# Side-chain changes in a nanobody designed against FocB

The binder covers a mostly helical surface of FocB protein-alpha, a helix-turn-helix protein from an unclassified Caudoviricetes phage. This surface combines charged side chains with two hydrophobic patches that each contain a phenylalanine. All structures and binding outcomes described here are computed, not measured.

Target sequence: MDKSRINRVIVDEFDRLAFLTDLEKSVLVTRAAGKSQKWQEDEFCVSRPTITRTVKRLREKYNAVKGFSAILPDDLVI

Starting nanobody: EVQLVESGGGLVQAGGSLRLSCVASGITISGSTMAWYRQPPGNERDWVATIEGGSTDYADSVKGRFTVSRDNAKNTLYLQMNSLEPEDTATYYCWDLHEIIWGQGTLVTVSS

This is the structural model for those sequences.
């Protein structure tokens, strides 16, 4: 994940295009802030497979929508 | 029940063409963002193309060779694949952003 490139502007535009769930947005923001998967499991009270699936879905959504906004970099790694 | 059913895959020689179809039921594709993904043998699923409204976007590896389109009257998404290369060998999946569902996939094998 390109943590330093994921700021509030990127998150808000991504959410607008991809309809991020509350969990998806929370996982994205906190991973960009450097929080571990273990931290996310504990903080959000979800299982490891749930976090793994959420990150995978974020990547799928980003690739699908990034070409429809000039704000979203094509080469950003989620 | 929402379903996506891909078809049109097969064996084709390098340089050939195929058109894939994805018939949707339980949703109206004109109001959704839809995409094609592919999974090469033994690899993860890679994004190929997206269509939203009248706009399209493509992975760099397929630009100029692949065209995504849809026929709203038939509720069907298409992927026209030209100038196929062995590296295009994969199972191709249709995907819907709003329902977050996948089809079962259609296998494309490109021989050299």
């Amino acid at each position: 994940m390109d943590k330093s490139r994921i700021n509030r502007v990127i998150v808000d535009e991504f959410d607008r295009l991809a309809f991020l769930t509350d969990l998806e947005k929370s996982v994205l923001v906190t991973r960009a802030a450097g929080k571990s998967q273990k931290w996310q499991e504990d903080e959000f009270c979800v299982s490891r497979p749930t976090i793994t699936r959420t990150v995978k879905r974020l990547r799928e959504k980003y690739n699908a929508v990034k070409g429809f906004s000039a704000i979203l970099p094509d080469d950003l790694v989620i | 029940e929402v379903q996506l059913v891909e078809s049109g895959g097969g064996l084709v020689q390098a340089g050939g063409s195929l058109r894939l179809s994805c018939v949707a039921s339980g949703i109206t594709i004109s109001g959704s963002t839809m995409a094609w993904y592919r999974q090469p043998p033994g690899n993860e699923r890679d994004w190929v193309a997206t269509i939203e409204g009248g706009s399209t976007d493509y992975a760099d590896s397929v630009k100029g060779r692949f065209t995504v389109s849809r026929d709203n009257a038939k509720n069907t998404l298409y992927l026209q694949m030209n100038s196929l290369e062995p590296e295009d060998t994969a199972t191709y999946y249709c995907w819907d952003l709003h329902e977050i569902i996948w089809g079962q996939g259609t296998l494309v094998t490109v021989s050299s």

Residues are numbered sequentially along each chain, not by an antibody scheme. Every swap is made in the binder, on the running best.

## CDR2 and CDR3 contacts

The first design combines S55T and D57G in CDR2, where S55 touches target F68 and D57 touches target G67 and F68. With these swaps, the binder is predicted to grip the target worse. No reliable pose emerges, and neither swap can be singled out.

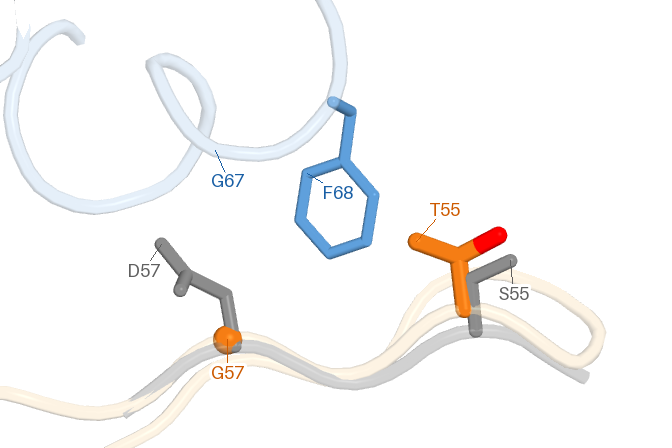
S55T and D57G near target G67 and F68, overlaid on the earlier pose, with old side chains gray, new ones orange and target residues blue. In every panel, a dashed line is a polar contact in that particular model; the discussion ignores those that don't recur across predictions.

L97A and I100D change CDR3, where L97 contacts target A18 and K61 and I100 lies against target R57. This variant is predicted to bind more strongly and becomes the running best. A97 retains A18, while D100 forms salt bridges with target R57 and K61 despite lying near the acidic E24. Binder T33 gains a hydrogen bond to the target L17 backbone and binder R45 a salt bridge to target E60, although some other contacts lapse. Charge pairing plausibly helps, but the two swaps are not separated.

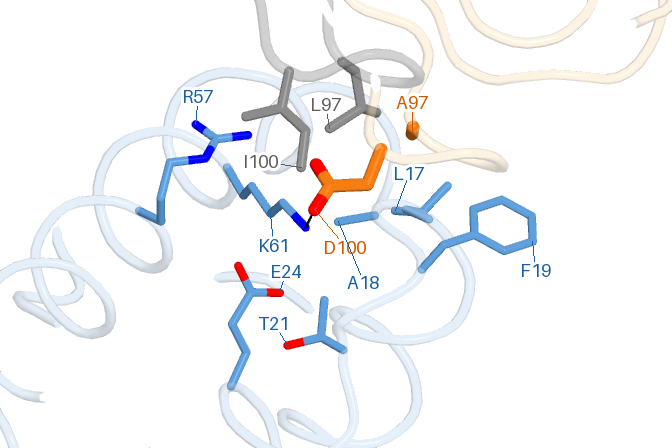
L97A and I100D with target A18, E24, R57 and K61.

W95Y replaces a CDR3 tryptophan that rests against target K61. Once it is introduced, the predicted interaction weakens sharply. The variant has no dependable pose, perhaps because tyrosine covers the lysine's hydrocarbon stem less well than the broader indole.

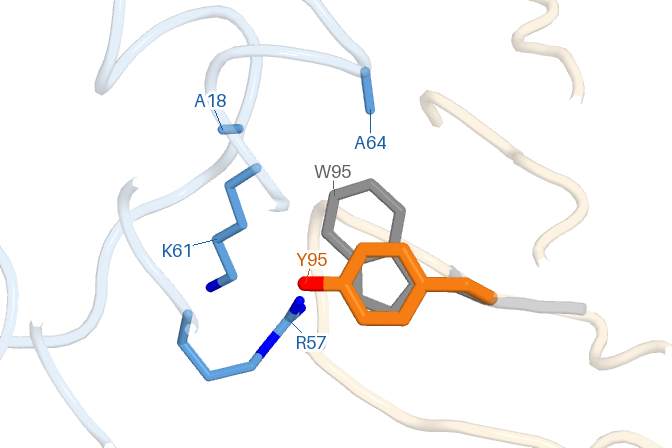
W95Y near target K61 and A64, overlaid on the earlier pose.

T50S alters a CDR2 threonine that hydrogen-bonds to the target A64 backbone and touches A64 and F68. With T50S, the binder is expected to grip better, and the swap is carried forward. Serine keeps all these contacts, so they do not explain the gain. Losing a methyl group may ease a tight fit.

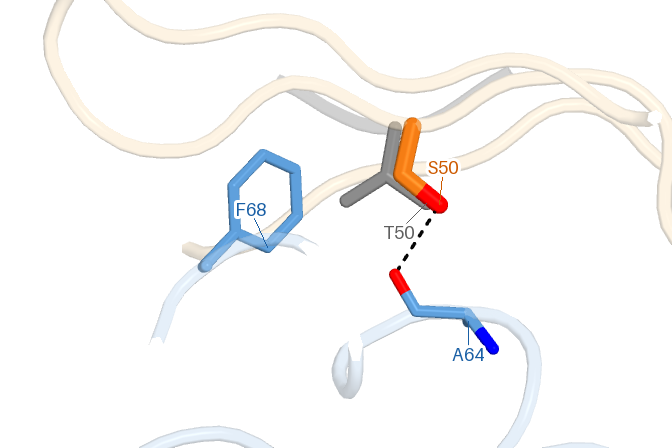
T50S with target A64 and F68.

D57R and D100G remove two aspartates, the first touching target F68 and the second paired with target R57 and K61. The variant is expected to bind far more weakly than the running best. Its placement is uncertain. Glycine cannot form the salt bridges, but the new arginine may also contribute.

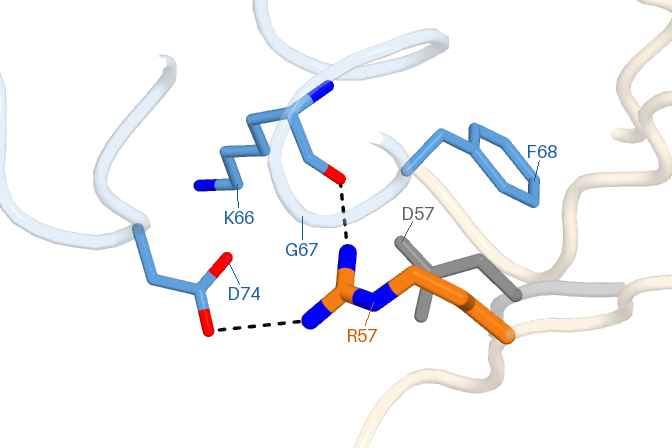
D57R with target K66, G67, F68 and D74.

W95D puts an acid in place of the tryptophan beside target K61. The modelled interaction becomes much weaker, and no convincing complex forms. An opposite charge apparently cannot substitute for the large ring.

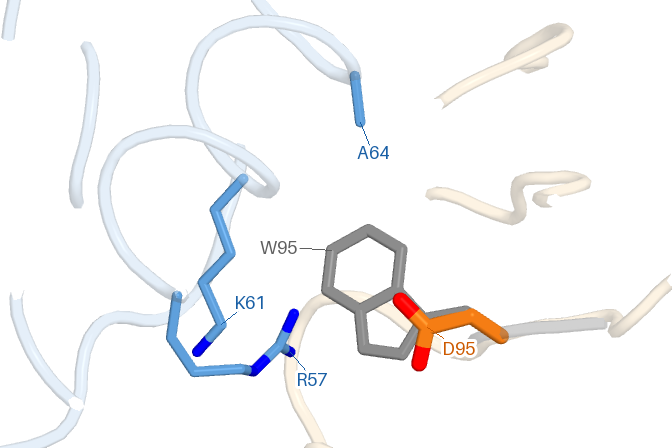
W95D near target R57, K61 and A64, overlaid on the earlier pose.

## CDR1 and the hydrophobic patches

T33Y and H98W enlarge a CDR1 residue hydrogen-bonded to the target L17 backbone and a CDR3 residue touching target F19. With both, the predicted grip is far worse. The pose is unresolved, and either larger side chain could be crowding this patch.

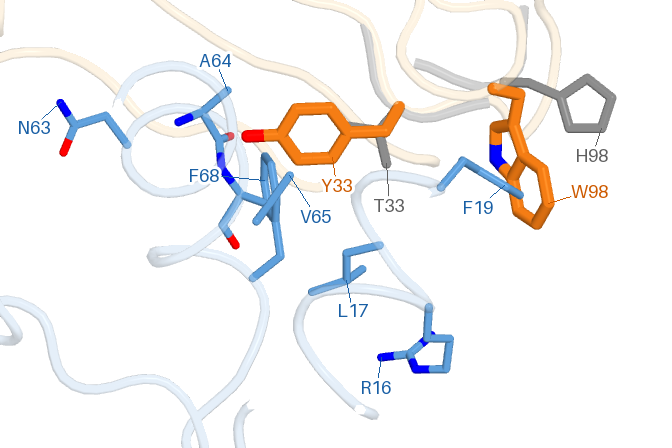
T33Y and H98W near target L17, F19 and F68, overlaid on the earlier pose.

A35V changes a CDR1 alanine that only grazes target A64. This variant is predicted to bind more weakly than the running best. Valine makes fuller contact with A64, but binder D100 loses its salt bridge to target K61, suggesting that the added bulk disturbs the neighboring fit.

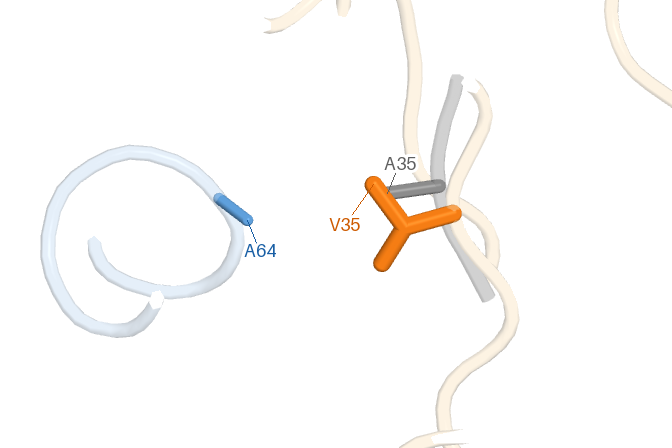
A35V with target A64.

S55E replaces the CDR2 serine against target F68. Once it is introduced, the computed interaction weakens greatly. The binder shifts, E55 finds no steady partner, and binder R45 loses its salt bridge to target E60. A long, charged side chain probably suits this aromatic patch poorly.

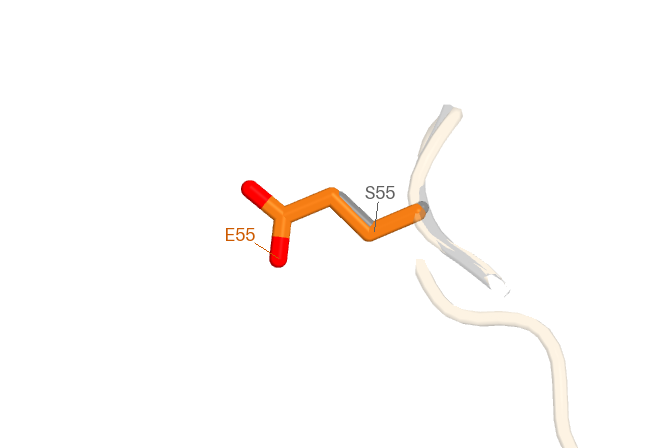
S55E, with the old binder laid onto the new pose and no target residue close enough to draw.

S50N changes the serine that hydrogen-bonds to the target A64 backbone and touches A64 and F68. With asparagine, the binder is predicted to grip far worse. No trustworthy pose is found. The amide can still form hydrogen bonds but may be too large here.

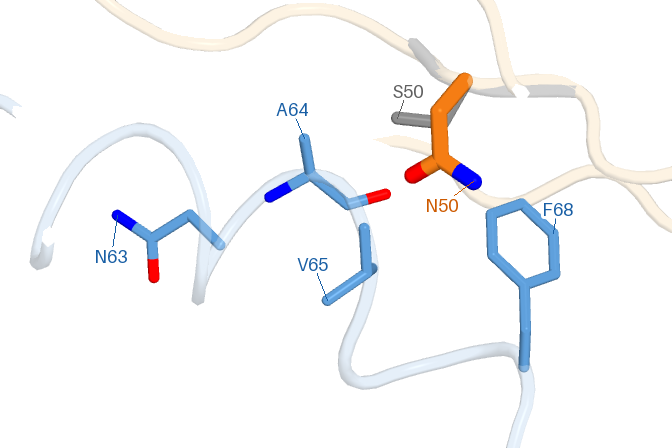
S50N near target A64 and F68, overlaid on the earlier pose.

D57H and W95P replace residues touching target F68 and K61, respectively. The variant is expected to show much weaker binding. It lacks a settled pose, as do the other variants without W95, although the histidine's share is unknown.

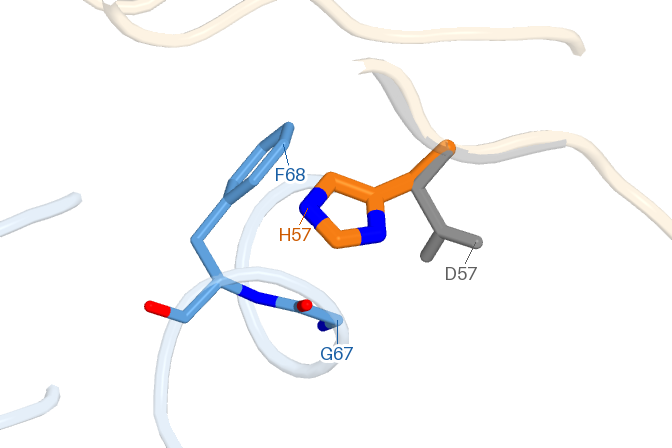
D57H near target G67 and F68, overlaid on the earlier pose.

S50I exchanges the hydroxyl-bearing residue at target A64 and F68 for a hydrophobic one. The predicted interaction weakens markedly, with no well-defined pose. Together with asparagine, this suggests that the site has little room, whatever the polarity.

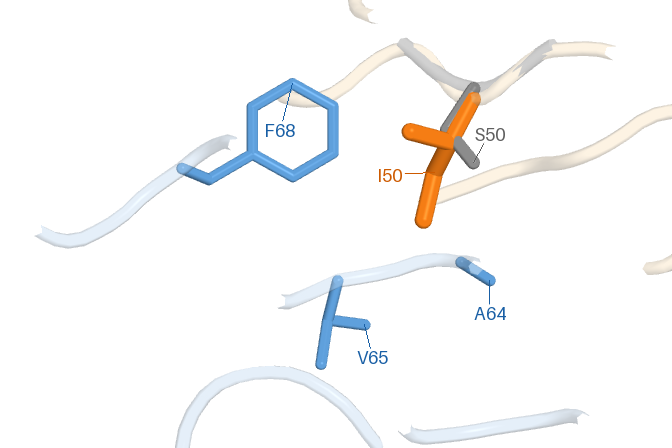
S50I near target A64, V65 and F68, overlaid on the earlier pose.

## The basic patch and surrounding loops

D100E lengthens the acid that bridges target R57 and K61 near E24. With D100E, the modelled grip is far worse. Glutamate pairs with K61 and stays near E24 but loses R57, while binder W95 regains target A64. Since the charge is unchanged, the placement of the carboxylate probably matters.

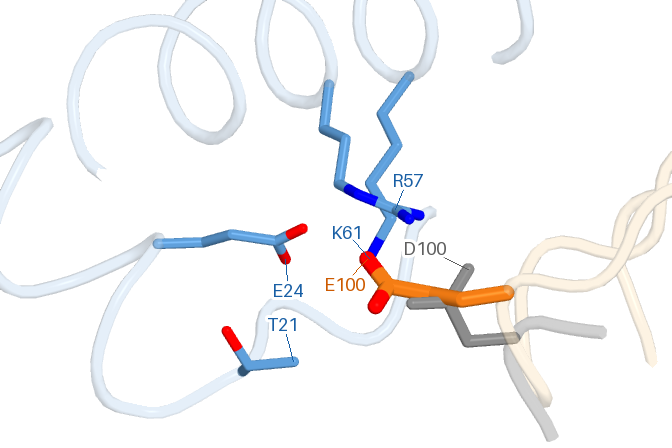
D100E with target T21, E24, R57 and K61.

S50T and D100L alter the serine at target A64 and F68 and the aspartate at target R57 and K61. This variant is predicted to bind far more weakly, and it cannot be placed reliably. Threonine is already less favored than serine at position 50, and leucine cannot pair with the basic residues, so both may contribute.

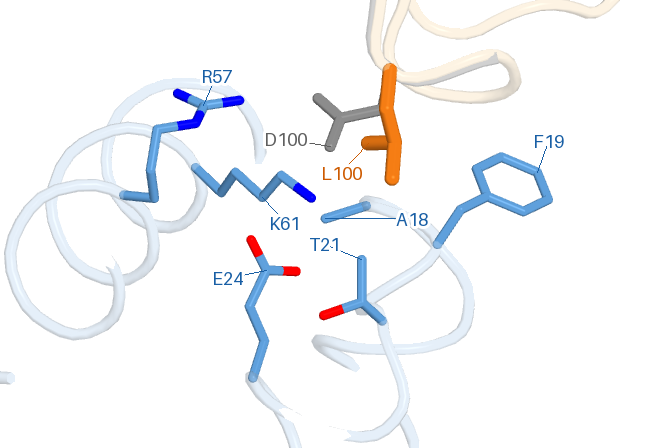
D100L near target E24, R57 and K61, overlaid on the earlier pose.

D57T changes the CDR2 aspartate touching target F68. Once it is introduced, the predicted interaction stays about the same, and the swap is not retained. Threonine keeps F68 and adds target G67, suggesting that this position does not need a negative charge.

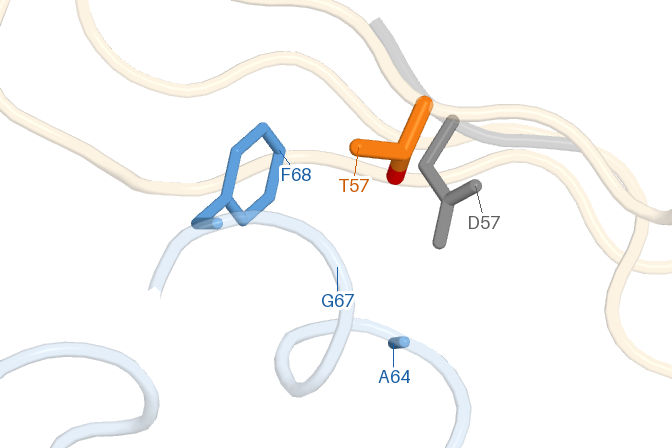
D57T with target A64, G67 and F68.

G31P replaces a CDR1 glycine that has no steady contact with the target. With G31P, the binder is expected to grip better, making this the running best. Proline has no steady contact either. It may restrict the loop to a favorable shape, but the contacts offer no direct explanation.

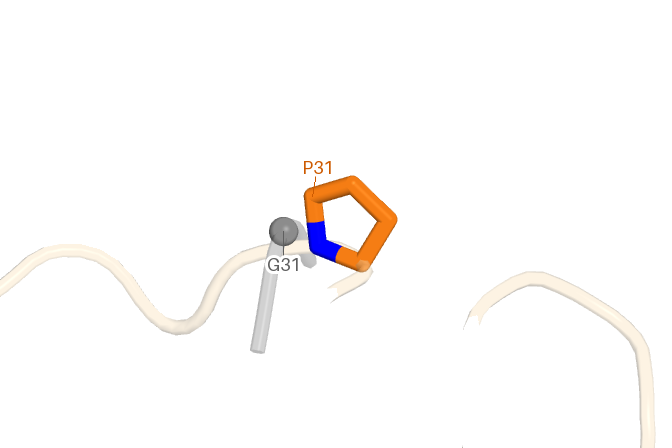
G31P, with no target residue close enough to draw.

H98Y and D100E change the histidine against target F19 and the aspartate, which in the running best now pairs only with target K61. The variant is expected to bind far more weakly and has no reliable pose. D100E is costly alone in the earlier design, so the effect of tyrosine remains unknown.

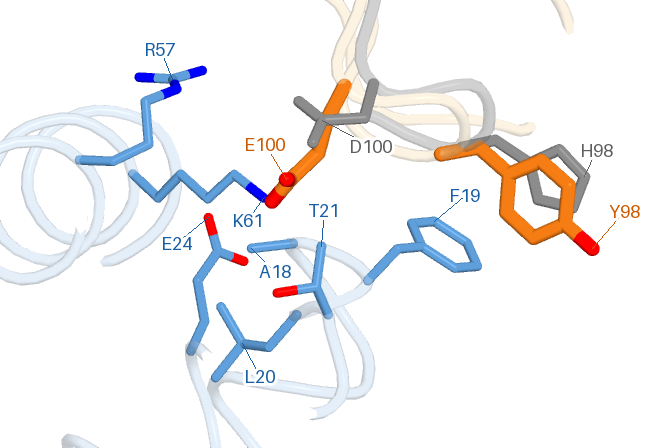
H98Y and D100E near target F19, E24, R57 and K61, overlaid on the earlier pose.

S50E and T56Y change two CDR2 residues. S50 hydrogen-bonds to the target A64 backbone and touches F68, which T56 only brushes. Once both swaps are introduced, the computed interaction weakens greatly and the pose is undetermined. Glutamate fits the pattern of larger residues faring poorly at position 50, but neither swap is isolated.

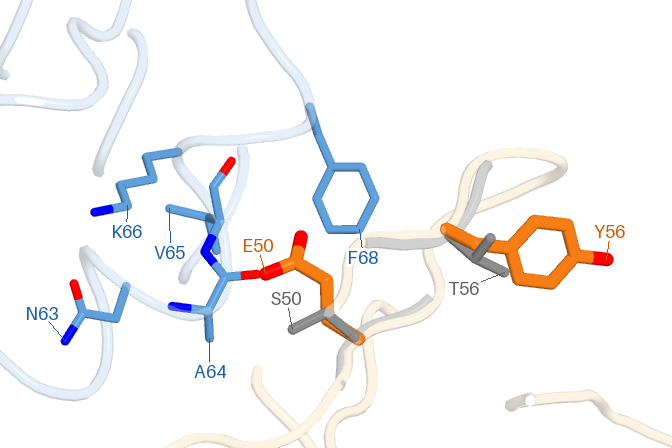
S50E and T56Y near target A64 and F68, overlaid on the earlier pose.

## What the target wants from a binder

The best design overall carries G31P, T50S, L97A and I100D. It is predicted to bind far better than the starting nanobody, with moderate confidence in the modelled interface.

Final sequence: EVQLVESGGGLVQAGGSLRLSCVASGITISPSTMAWYRQPPGNERDWVASIEGGSTDYADSVKGRFTVSRDNAKNTLYLQMNSLEPEDTATYYCWDAHEDIWGQGTLVTVSS

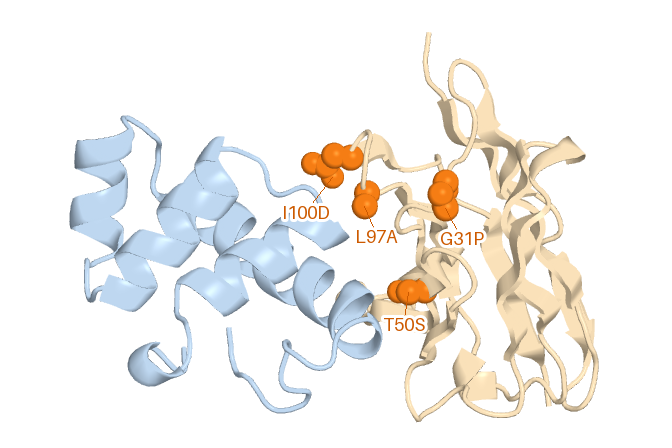
The final complex, with the target pale blue, the binder pale orange and side chains that differ from the start shown as orange spheres.

At target K61, the predictions favor a broad tryptophan ring at binder position 95 and a short acid at position 100, the latter introduced together with alanine at 97. At target A64 and F68, they favor small binder residues: serine at 50, alanine at 35 and serine at 55. Binder position 57 accepts aspartate or threonine, and proline is preferred at 31, away from direct contact.

Binder T33 and H98 hold the target L17 and F19 patch in the model. The binder framework also contributes, with Y37 and R45 at target E60, E44 at target K56, W47 at target N63 and A64, and W102 at target R57, although no swap tests these positions.

The predictions argue against replacing binder W95, lengthening D100, adding bulk at 35 or 50, placing glutamate at 55, and enlarging 33 and 98 together. They also disfavor removing the charge of D100, although that change is tested only alongside other swaps.